User: How does an antibody grip a surface where greasy side chains lie among many acidic ones? The target is a DUF6894 domain-containing protein from Methylorubrum.

Target sequence: MPRYFFDVEDGDRTVDEVGMELEGPRAAAVEAMKTLLEIGRFEVVIKDERRLTGVVRDESGKSVYRTEMAIEADWIINDGQARVPA

Starting antibody Fv: VH: QVQLVQSGAEVKKPGSSVKVSCKASGGTFSFFYVGWVRQAPGQGLEWVGSVFPAKGTANYARKFQGRVTITADKSSNIAYMELTSLRFEDTAVYYCARGYQPVEKRKKGNYPGFFEVWGQGTTVTVSS VL: QSALTQPPSASGSPGQSVTISCTGTYNDIGKTDSVSWYQQHAGKVPKLMIFEVNLRPSGVPDRFSGSKSGNTASLTVSGLQAEDEADYYCSSDDTSLNAVVFGGGTKLTVL

Predicted complex (target, then binder):
Amino acid sequence: MPRYFFDVEDGDRTVDEVGMELEGPRAAAVEAMKTLLEIGRFEVVIKDERRLTGVVRDESGKSVYRTEMAIEADWIINDGQARVPA
Amino acid sequence: QVQLVQSGAEVKKPGSSVKVSCKASGGTFSFFYVGWVRQAPGQGLEWVGSVFPAKGTANYARKFQGRVTITADKSSNIAYMELTSLRFEDTAVYYCARGYQPVEKRKKGNYPGFFEVWGQGTTVTVSS
Amino acid sequence: QSALTQPPSASGSPGQSVTISCTGTYNDIGKTDSVSWYQQHAGKVPKLMIFEVNLRPSGVPDRFSGSKSGNTASLTVSGLQAEDEADYYCSSDDTSLNAVVFGGGTKLTVL
Repeated sequence: MPRYFFDVEDGDRTVDEVGMELEGPRAAAVEAMKTLLEIGRFEVVIKDERRLTGVVRDESGKSVYRTEMAIEADWIINDGQARVPA
Repeated sequence: QVQLVQSGAEVKKPGSSVKVSCKASGGTFSFFYVGWVRQAPGQGLEWVGSVFPAKGTANYARKFQGRVTITADKSSNIAYMELTSLRFEDTAVYYCARGYQPVEKRKKGNYPGFFEVWGQGTTVTVSS
Repeated sequence: QSALTQPPSASGSPGQSVTISCTGTYNDIGKTDSVSWYQQHAGKVPKLMIFEVNLRPSGVPDRFSGSKSGNTASLTVSGLQAEDEADYYCSSDDTSLNAVVFGGGTKLTVL
């Protein structure tokens, strides 16, 4: 089976040095999306930064798929409210 | 739902080795840590070590260095802990756990910040 | 010998609040925001209750809260219920040991 490598970026980059044997590029894309969703479950609550980028590389080192997860959220501050909740 | 299922109980003699497996289903080890935490009878939790499968590197508590090897296979979603030169005091329940370290903190050390998902535990008994 | 110091026991009556302390050093609790808390009922596996000092995983009631000040982290259980009776362990990263460390555990009794 071909081997694919998943890198994750969120300002800093985590490089996948080991990779994973998968049937093809569609399977690798699905795994990348699943990984971003699992990581995002924690990153969304740990900090306000809500943009994660995943890149799939093949065995030649070529990038073959890119996916991005972004969540935008803001407090709605009405007239008469003094501040954002702590 | 991520689940971790460990291999069955082991009875070992002093000086021998044990290898415990931990298989994940419903999720992945990619960009998560697999840690091993043990609990001796009537005692607290003790970290043995962890591996980060994306880099294939492991980190061990100092008291276990030289006797423990922790590995993971991302393709099969199976992690292993092997502990050698077993002693009576190694008698414990050994838990595998999937842990996470926020991206911004990973440069501080090669270990998780917390363990969200725990296996059922593997009892290792060392007796003669 | 645990790296983090917890009281061996704590108790409260139903509906009260109980706070369990976890004291370490600058290199584990003071320096990092990596404190987590685990609940373990007798004969059961540990369960994550708090991570990153004060965050709750999905499914953990908001009557469980975490904080830290200096080298001491705290778990507060408000509105105490019978099912809260368990052992509680704190954990943190120790950057000087390059390791994960645990507290010795606190047995919480609901009176």

Expert: It must cover the hydrophobic groups while giving nearby charges partners or access to water. Here a target helix presents Ile39, Phe42, Val45 and Ile46 among Glu38, Arg41 and Glu43, beside a strand and acidic loops. All structures and binding changes discussed are computed predictions, not observations.

HC and LC mark the antibody's heavy and light chains, each numbered sequentially; residues without a chain label are the target's. Each mutant is built on and compared with the current lead, initially the starting antibody.

User: Judge HC Phe32 to Trp: does binding drop?

Expert: Yes, it is predicted to drop. Both rings at this CDR-H1 position pack against Glu38 and Phe42. The larger indole finds no new partner and may fit less comfortably, though the contacts don't show why.

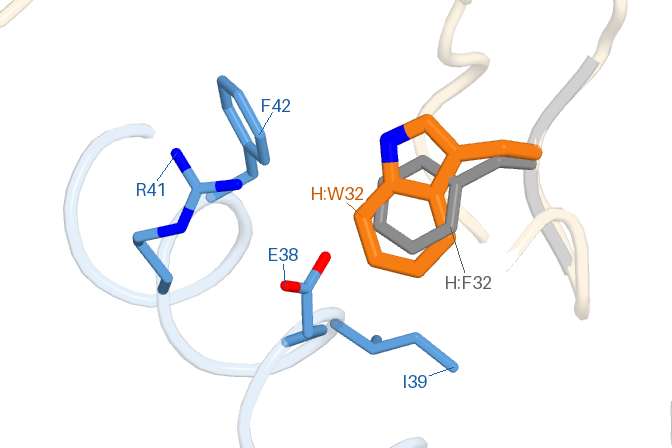
HC Phe32 to Trp near Glu38 and Phe42, with the old side chain gray, the new one orange and target residues blue. Throughout, dashed lines are the polar contacts of just the one model drawn; the text counts only contacts that most of the models share.

User: How would HC Val103 to Lys, in CDR-H3, change the interaction?

Expert: It likely wouldn't, according to the model. Lysine keeps valine's packing on Asp10 and Glu43 and its backbone hydrogen bond to Glu43, adding salt bridges to Asp10 and Glu49. The cost of shedding water, and HC Glu104 now lying near the like-charged Glu43, may cancel that benefit.

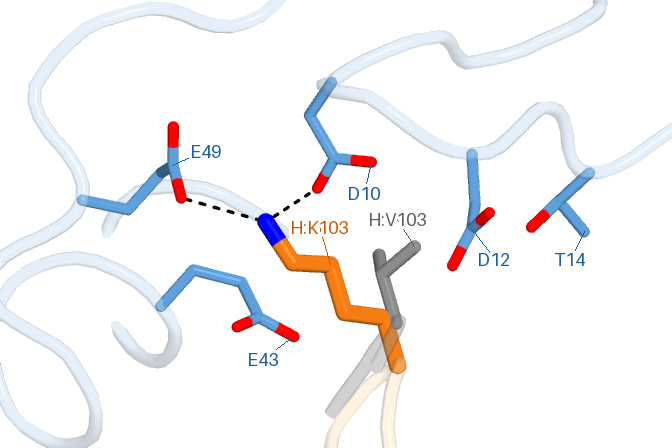
HC Val103 to Lys with Asp10, Glu43 and Glu49.

User: What is the impact of HC Ser30 to Ala?

Expert: Predicted binding strength is essentially unaffected. This CDR-H1 serine only grazes Met20 and Thr35, and alanine makes no lasting contact, so the hydroxyl seems to contribute little.

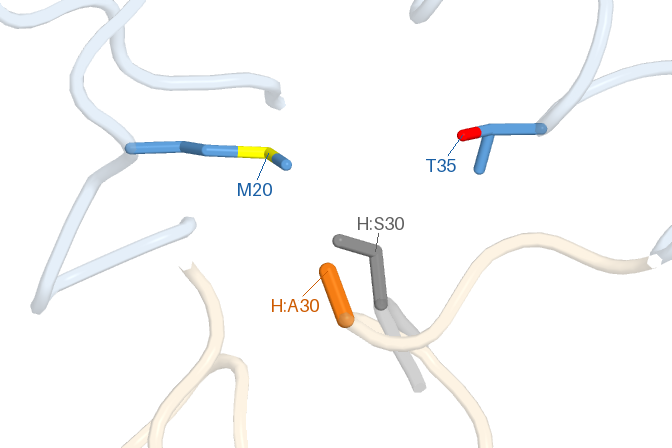
HC Ser30 to Ala beside Met20 and Thr35.

User: Does combining HC Phe31 to Leu, Arg98 to Leu, Tyr100 to Phe and Glu104 to Asp lose or gain affinity?

Expert: It loses a great deal of predicted affinity, and no reliable pose emerges. In the current lead, HC Phe31 nestles against Phe6, Val8, Thr14 and Thr35, while HC Tyr100 covers Ile39 and Phe42 and hydrogen-bonds to Glu43. The mutant removes the former's ring and the latter's hydroxyl, and alters the salt-bridge partners of Glu38 and Lys47. No single change can be blamed.

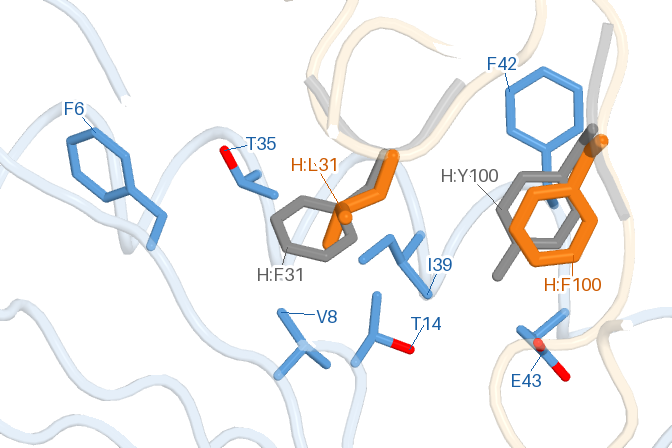
HC Phe31 to Leu and Tyr100 to Phe with Phe6, Val8, Phe42 and Glu43.

User: If we make HC Ser30 to Lys, Phe32 to Met and Ala54 to Tyr, plus LC Phe51 to His, do we lose affinity?

Expert: Yes, predicted affinity falls steeply, leaving the binding mode uncertain. Two phenylalanines that pack on Phe42 are replaced. HC Ala54 in CDR-H2 bonds backbone to backbone with Glu17 and Val18, an approach that bulky tyrosine might obstruct.

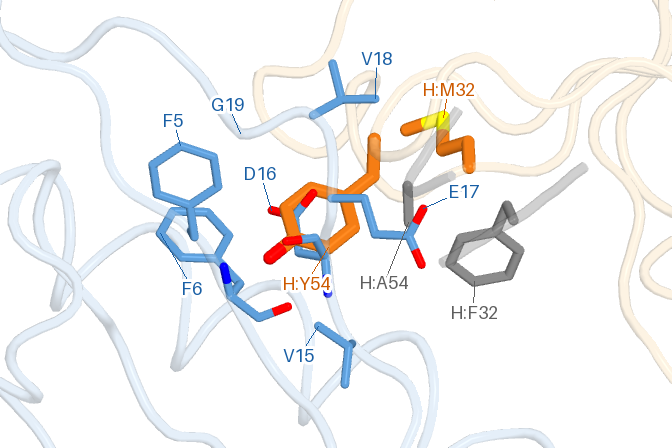
HC Ala54 to Tyr and Phe32 to Met, overlaid on the current lead's pose, with Asp16, Glu17 and Val18.

User: Judge HC Gly26 to Tyr, Thr28 to His and Phe52 to Val, with LC Glu52 to Asn: does binding drop?

Expert: Yes, sharply in the prediction, with no dependable pose. The first two put rings where small residues skim the helix. The others shorten side chains resting on Thr14 and Ile46, respectively. Either crowding or lost packing could be responsible.

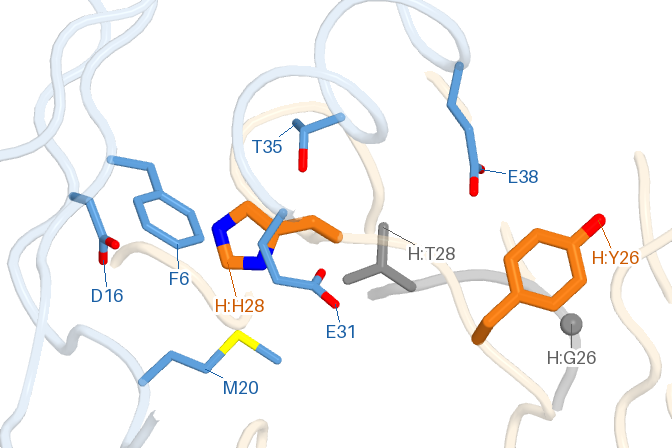
HC Thr28 to His and Gly26 to Tyr, overlaid on the current lead's pose, near Thr35 and Glu38.

User: How would HC Phe32 to Tyr, Arg98 to Leu, Tyr100 to Gln and Pro102 to Tyr change the interaction?

Expert: They are expected to weaken it greatly, and the antibody can't be placed with confidence. All four original residues contact the helix. Glutamine offers no ring to cover Ile39 and Phe42, and replacing the proline against Ile46 may reshape CDR-H3.

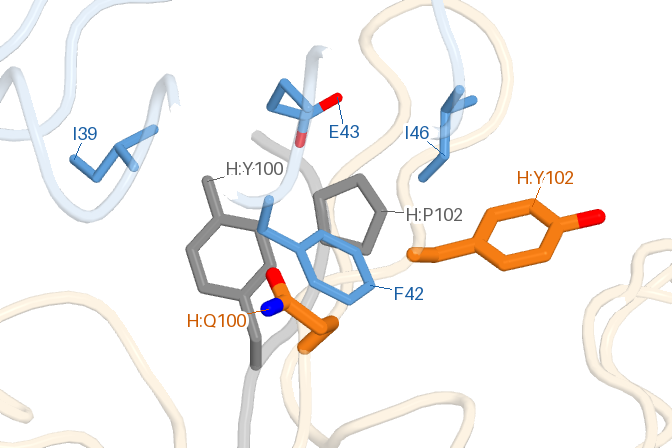
HC Tyr100 to Gln and Pro102 to Tyr with Ile39, Phe42, Glu43 and Ile46.

User: What is the impact of HC Gly26 to Trp, Arg98 to Leu and Glu116 to Asp, with LC Leu55 to Phe?

Expert: Computed binding strength stays about level. HC Asp116 preserves the salt bridge to Arg41, LC Phe55 still covers Val45 and Ile46, and HC Trp26 merely brushes Glu38. HC Leu98 gives up arginine's bridge to Glu38 but also its closeness to the positive Arg41, perhaps an even trade. That change alone therefore seems unlikely to explain the earlier losses.

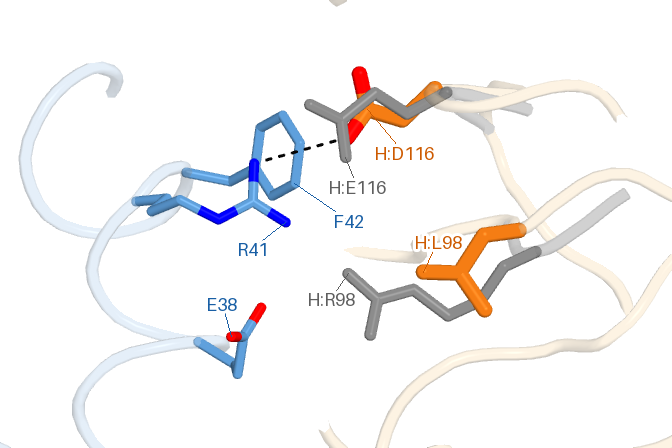
HC Glu116 to Asp and Arg98 to Leu with Glu38, Arg41 and Phe42.

User: Do HC Gly27 to Tyr, Phe32 to His, Arg98 to Glu and Tyr100 to Phe lose or gain affinity?

Expert: They lose heavily in the model, which settles on no clear pose. Plausible contributors include an acid facing Glu38 where a base was, a more polar ring beside Phe42, and the missing hydroxyl near Glu43.

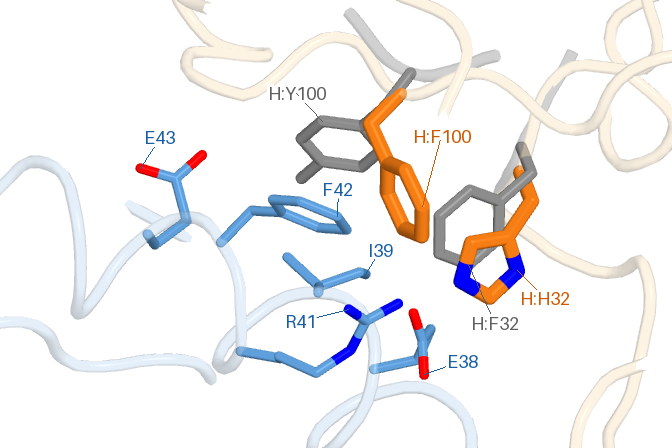
HC Tyr100 to Phe and Phe32 to His with Glu38, Phe42 and Glu43.

User: If we make HC Gly27 to Leu, Phe31 to Leu and Phe32 to Asp, plus LC Phe51 to Tyr, do we lose affinity?

Expert: Yes, a large fall is predicted, without a trustworthy pose. CDR-H1 loses its neighboring packing rings, and aspartate brings negative charge toward Glu38 and the nonpolar Phe42, probably a poor match for both.

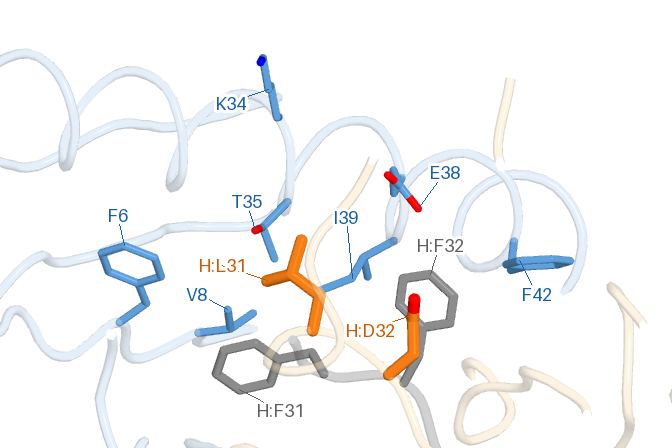
HC Phe31 to Leu and Phe32 to Asp, overlaid on the current lead's pose, with Phe6, Val8, Glu38 and Phe42.

User: Judge HC Gly26 to Trp, Phe31 to His, Ala54 to Arg and Arg98 to Phe: does binding drop?

Expert: Yes, modelled binding plunges and the pose is unresolved. The tryptophan was tolerated in another combination, so suspicion falls more on polar histidine near Phe6 and Val8, or long arginine at the backbone pairing with Glu17. Neither is tested alone.

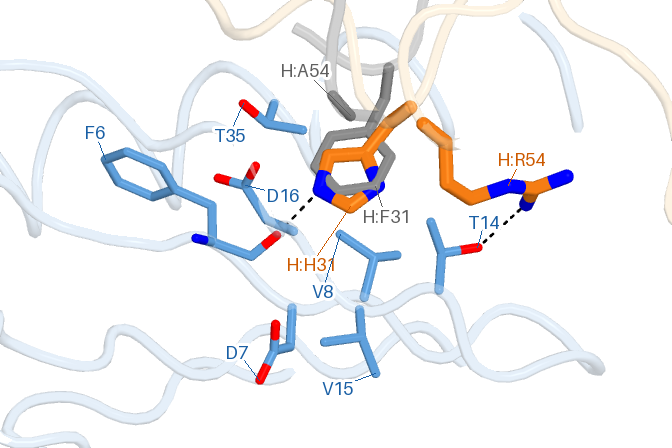
HC Phe31 to His and Ala54 to Arg with Phe6, Val8 and Asp16.

User: How would HC Phe32 to Arg, Lys55 to His, Tyr100 to Ala and Glu116 to Tyr change the interaction?

Expert: They would weaken it severely, the model predicts, and it finds no convincing arrangement. Two rings against Phe42 disappear along with the charges that pair with Glu17 and Arg41, so packing and electrostatics probably both suffer.

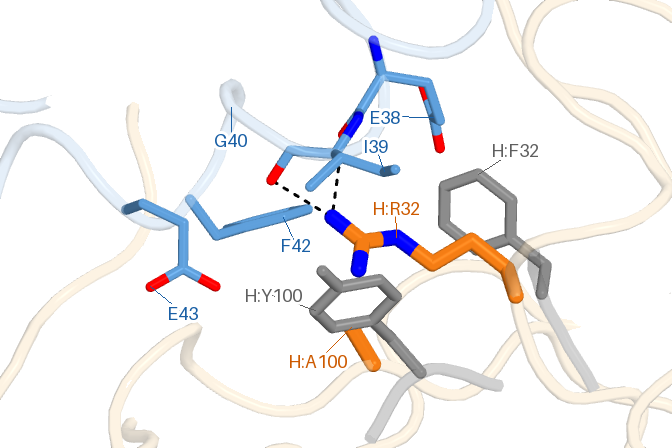
HC Phe32 to Arg and Tyr100 to Ala with Glu38, Ile39, Phe42 and Glu43.

User: What is the impact of HC Gly27 to Pro, Ser30 to Asn and Ala54 to Ser, with LC Asp93 to Trp?

Expert: Predicted binding strength increases, making this the current lead. HC Pro27 packs on Glu38, which glycine only grazed. HC Asn30 reaches farther than serine, packing on Phe6 and Thr35 and hydrogen-bonding to the latter. HC Ser54 keeps the backbone pairing and adds contact with Asp16, although HC Lys55 loses its bridge to Glu17. LC position 93 has no steady contact before or after. Compact residues filling gaps may explain the gain, but the credit belongs to the set.

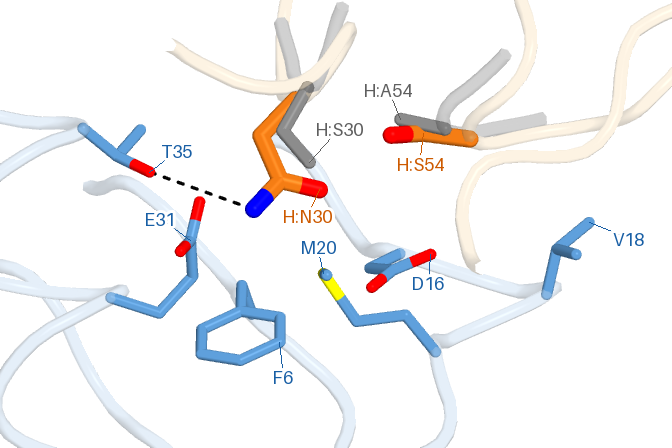
HC Ala54 to Ser and Ser30 to Asn with Phe6, Asp16, Val18 and Thr35.

User: Do HC Phe31 to Leu, Pro53 to Leu and Arg106 to Trp, with LC Phe51 to Tyr, lose or gain affinity?

Expert: Much of the predicted affinity is lost, and the pose becomes doubtful. HC Pro53 and HC Arg106 hardly meet the target, whereas HC Phe31 fits between strand and helix and LC Phe51 lies on Val45 and Ile46. Disturbing those rings is a plausible but unproven cause.

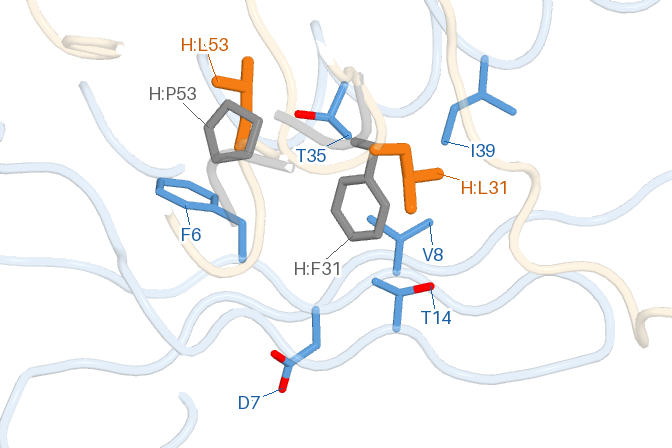
HC Phe31 to Leu and Pro53 to Leu with Phe6, Val8, Thr35 and Ile39.

User: If we make HC Gly26 to Thr and Asn110 to Tyr, plus LC Leu55 to Tyr and Pro57 to Leu, do we lose affinity?

Expert: No, the prediction is a gain, and this becomes the current lead. LC Tyr55 in CDR-L2 keeps leucine's packing on Val45 and Ile46 and adds a hydrogen bond to the Ile46 backbone, which phenylalanine did not make. That may help, though it isn't isolated. HC Tyr110 and LC Leu57 newly brush Thr14 and Phe42, respectively, while HC Thr26 stays clear. Around Phe42, LC Phe51 regains contact and HC Phe32 loses it.

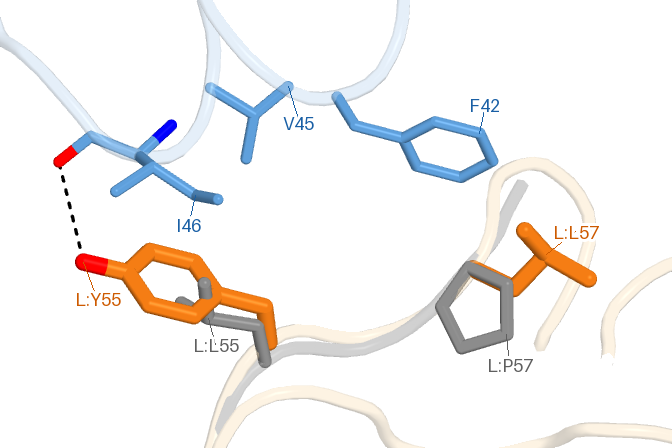
LC Leu55 to Tyr and Pro57 to Leu with Phe42, Val45 and Ile46.

User: Judge HC Pro53 to Thr: does binding drop?

Expert: No, it is predicted to climb, and the mutant becomes the current lead. Proline skims Val18, and threonine only skims Asp16 and Val18, so direct contacts explain little. Removing proline may let CDR-H2 settle differently: HC Lys74 gains packing on Val18, and HC Phe31 trades Phe6 and Asp7 for Ile39.

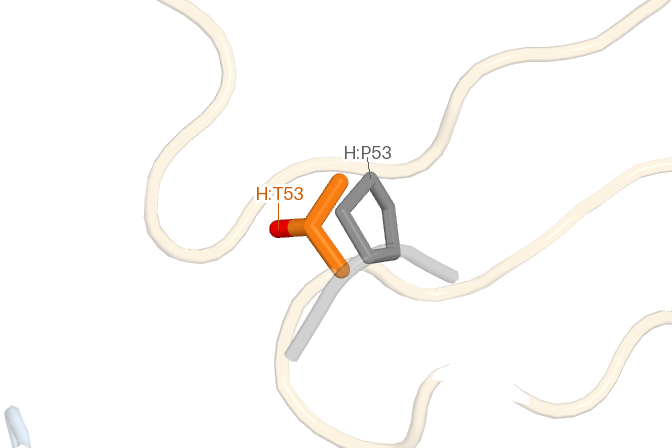
HC Pro53 to Thr, with no target residue close enough to be drawn.

User: How would HC Glu116 to Val change the interaction?

Expert: It would weaken it, by the model's estimate. Valine still packs on Phe42 and removes a like charge near Glu38, but cannot form the salt bridge to Arg41. Since aspartate kept that bridge in a mutant that held level, the negative charge appears to matter here.

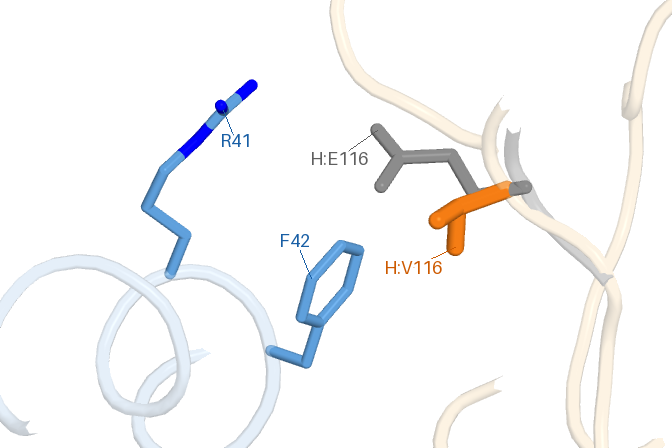
HC Glu116 to Val beside Arg41 and Phe42.

User: What is the impact of HC Arg106 to Lys?

Expert: Expected binding strength is about the same, so the current lead stays. Lysine packs on Thr14 where arginine only brushes it, but the charge is unchanged and this CDR-H3 contact seems minor.

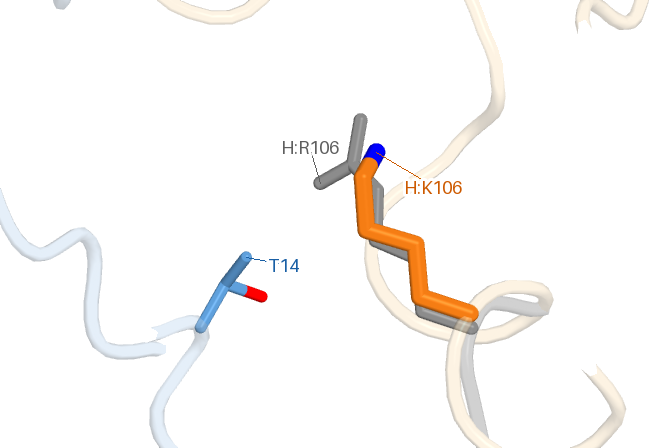
HC Arg106 to Lys beside Thr14.

User: Which design comes out best, and what does this target want?

Expert: The best carries HC Gly26 to Thr, Gly27 to Pro, Ser30 to Asn, Pro53 to Thr, Ala54 to Ser and Asn110 to Tyr, with LC Leu55 to Tyr, Pro57 to Leu and Asp93 to Trp. It is predicted to bind far better than the start, with a confidently modelled interface.

Its sequence: VH: QVQLVQSGAEVKKPGSSVKVSCKASTPTFNFFYVGWVRQAPGQGLEWVGSVFTSKGTANYARKFQGRVTITADKSSNIAYMELTSLRFEDTAVYYCARGYQPVEKRKKGYYPGFFEVWGQGTTVTVSS VL: QSALTQPPSASGSPGQSVTISCTGTYNDIGKTDSVSWYQQHAGKVPKLMIFEVNYRLSGVPDRFSGSKSGNTASLTVSGLQAEDEADYYCSSWDTSLNAVVFGGGTKLTVL

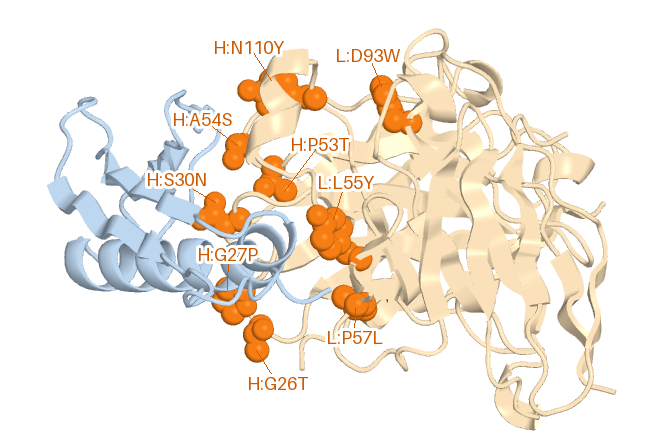
The final complex, with the target pale blue, the antibody pale orange and side chains that differ from the start as orange spheres.

The predictions favor aromatic cover along the helix: HC Tyr100 and HC Phe114 on Phe42, HC Phe32 by Glu38 and Ile39, and LC Phe51 and LC Tyr55 over Val45 and Ile46. HC Phe31 spans Val8, Thr14 and Ile39. They also favor an acid at HC 116 facing Arg41, and compact polar residues at HC 30, 53 and 54, preserving the backbone bond to Glu17.

They argue against enlarging HC Phe32 to tryptophan or removing the charge at HC 116. Bulk at HC 54 and replacement of HC Phe31 or HC Tyr100 also look risky, though that evidence comes only from combined changes. Extra positive charge at HC 103 brings no predicted gain, so even this acidic surface seems to reward close fit more than added salt bridges.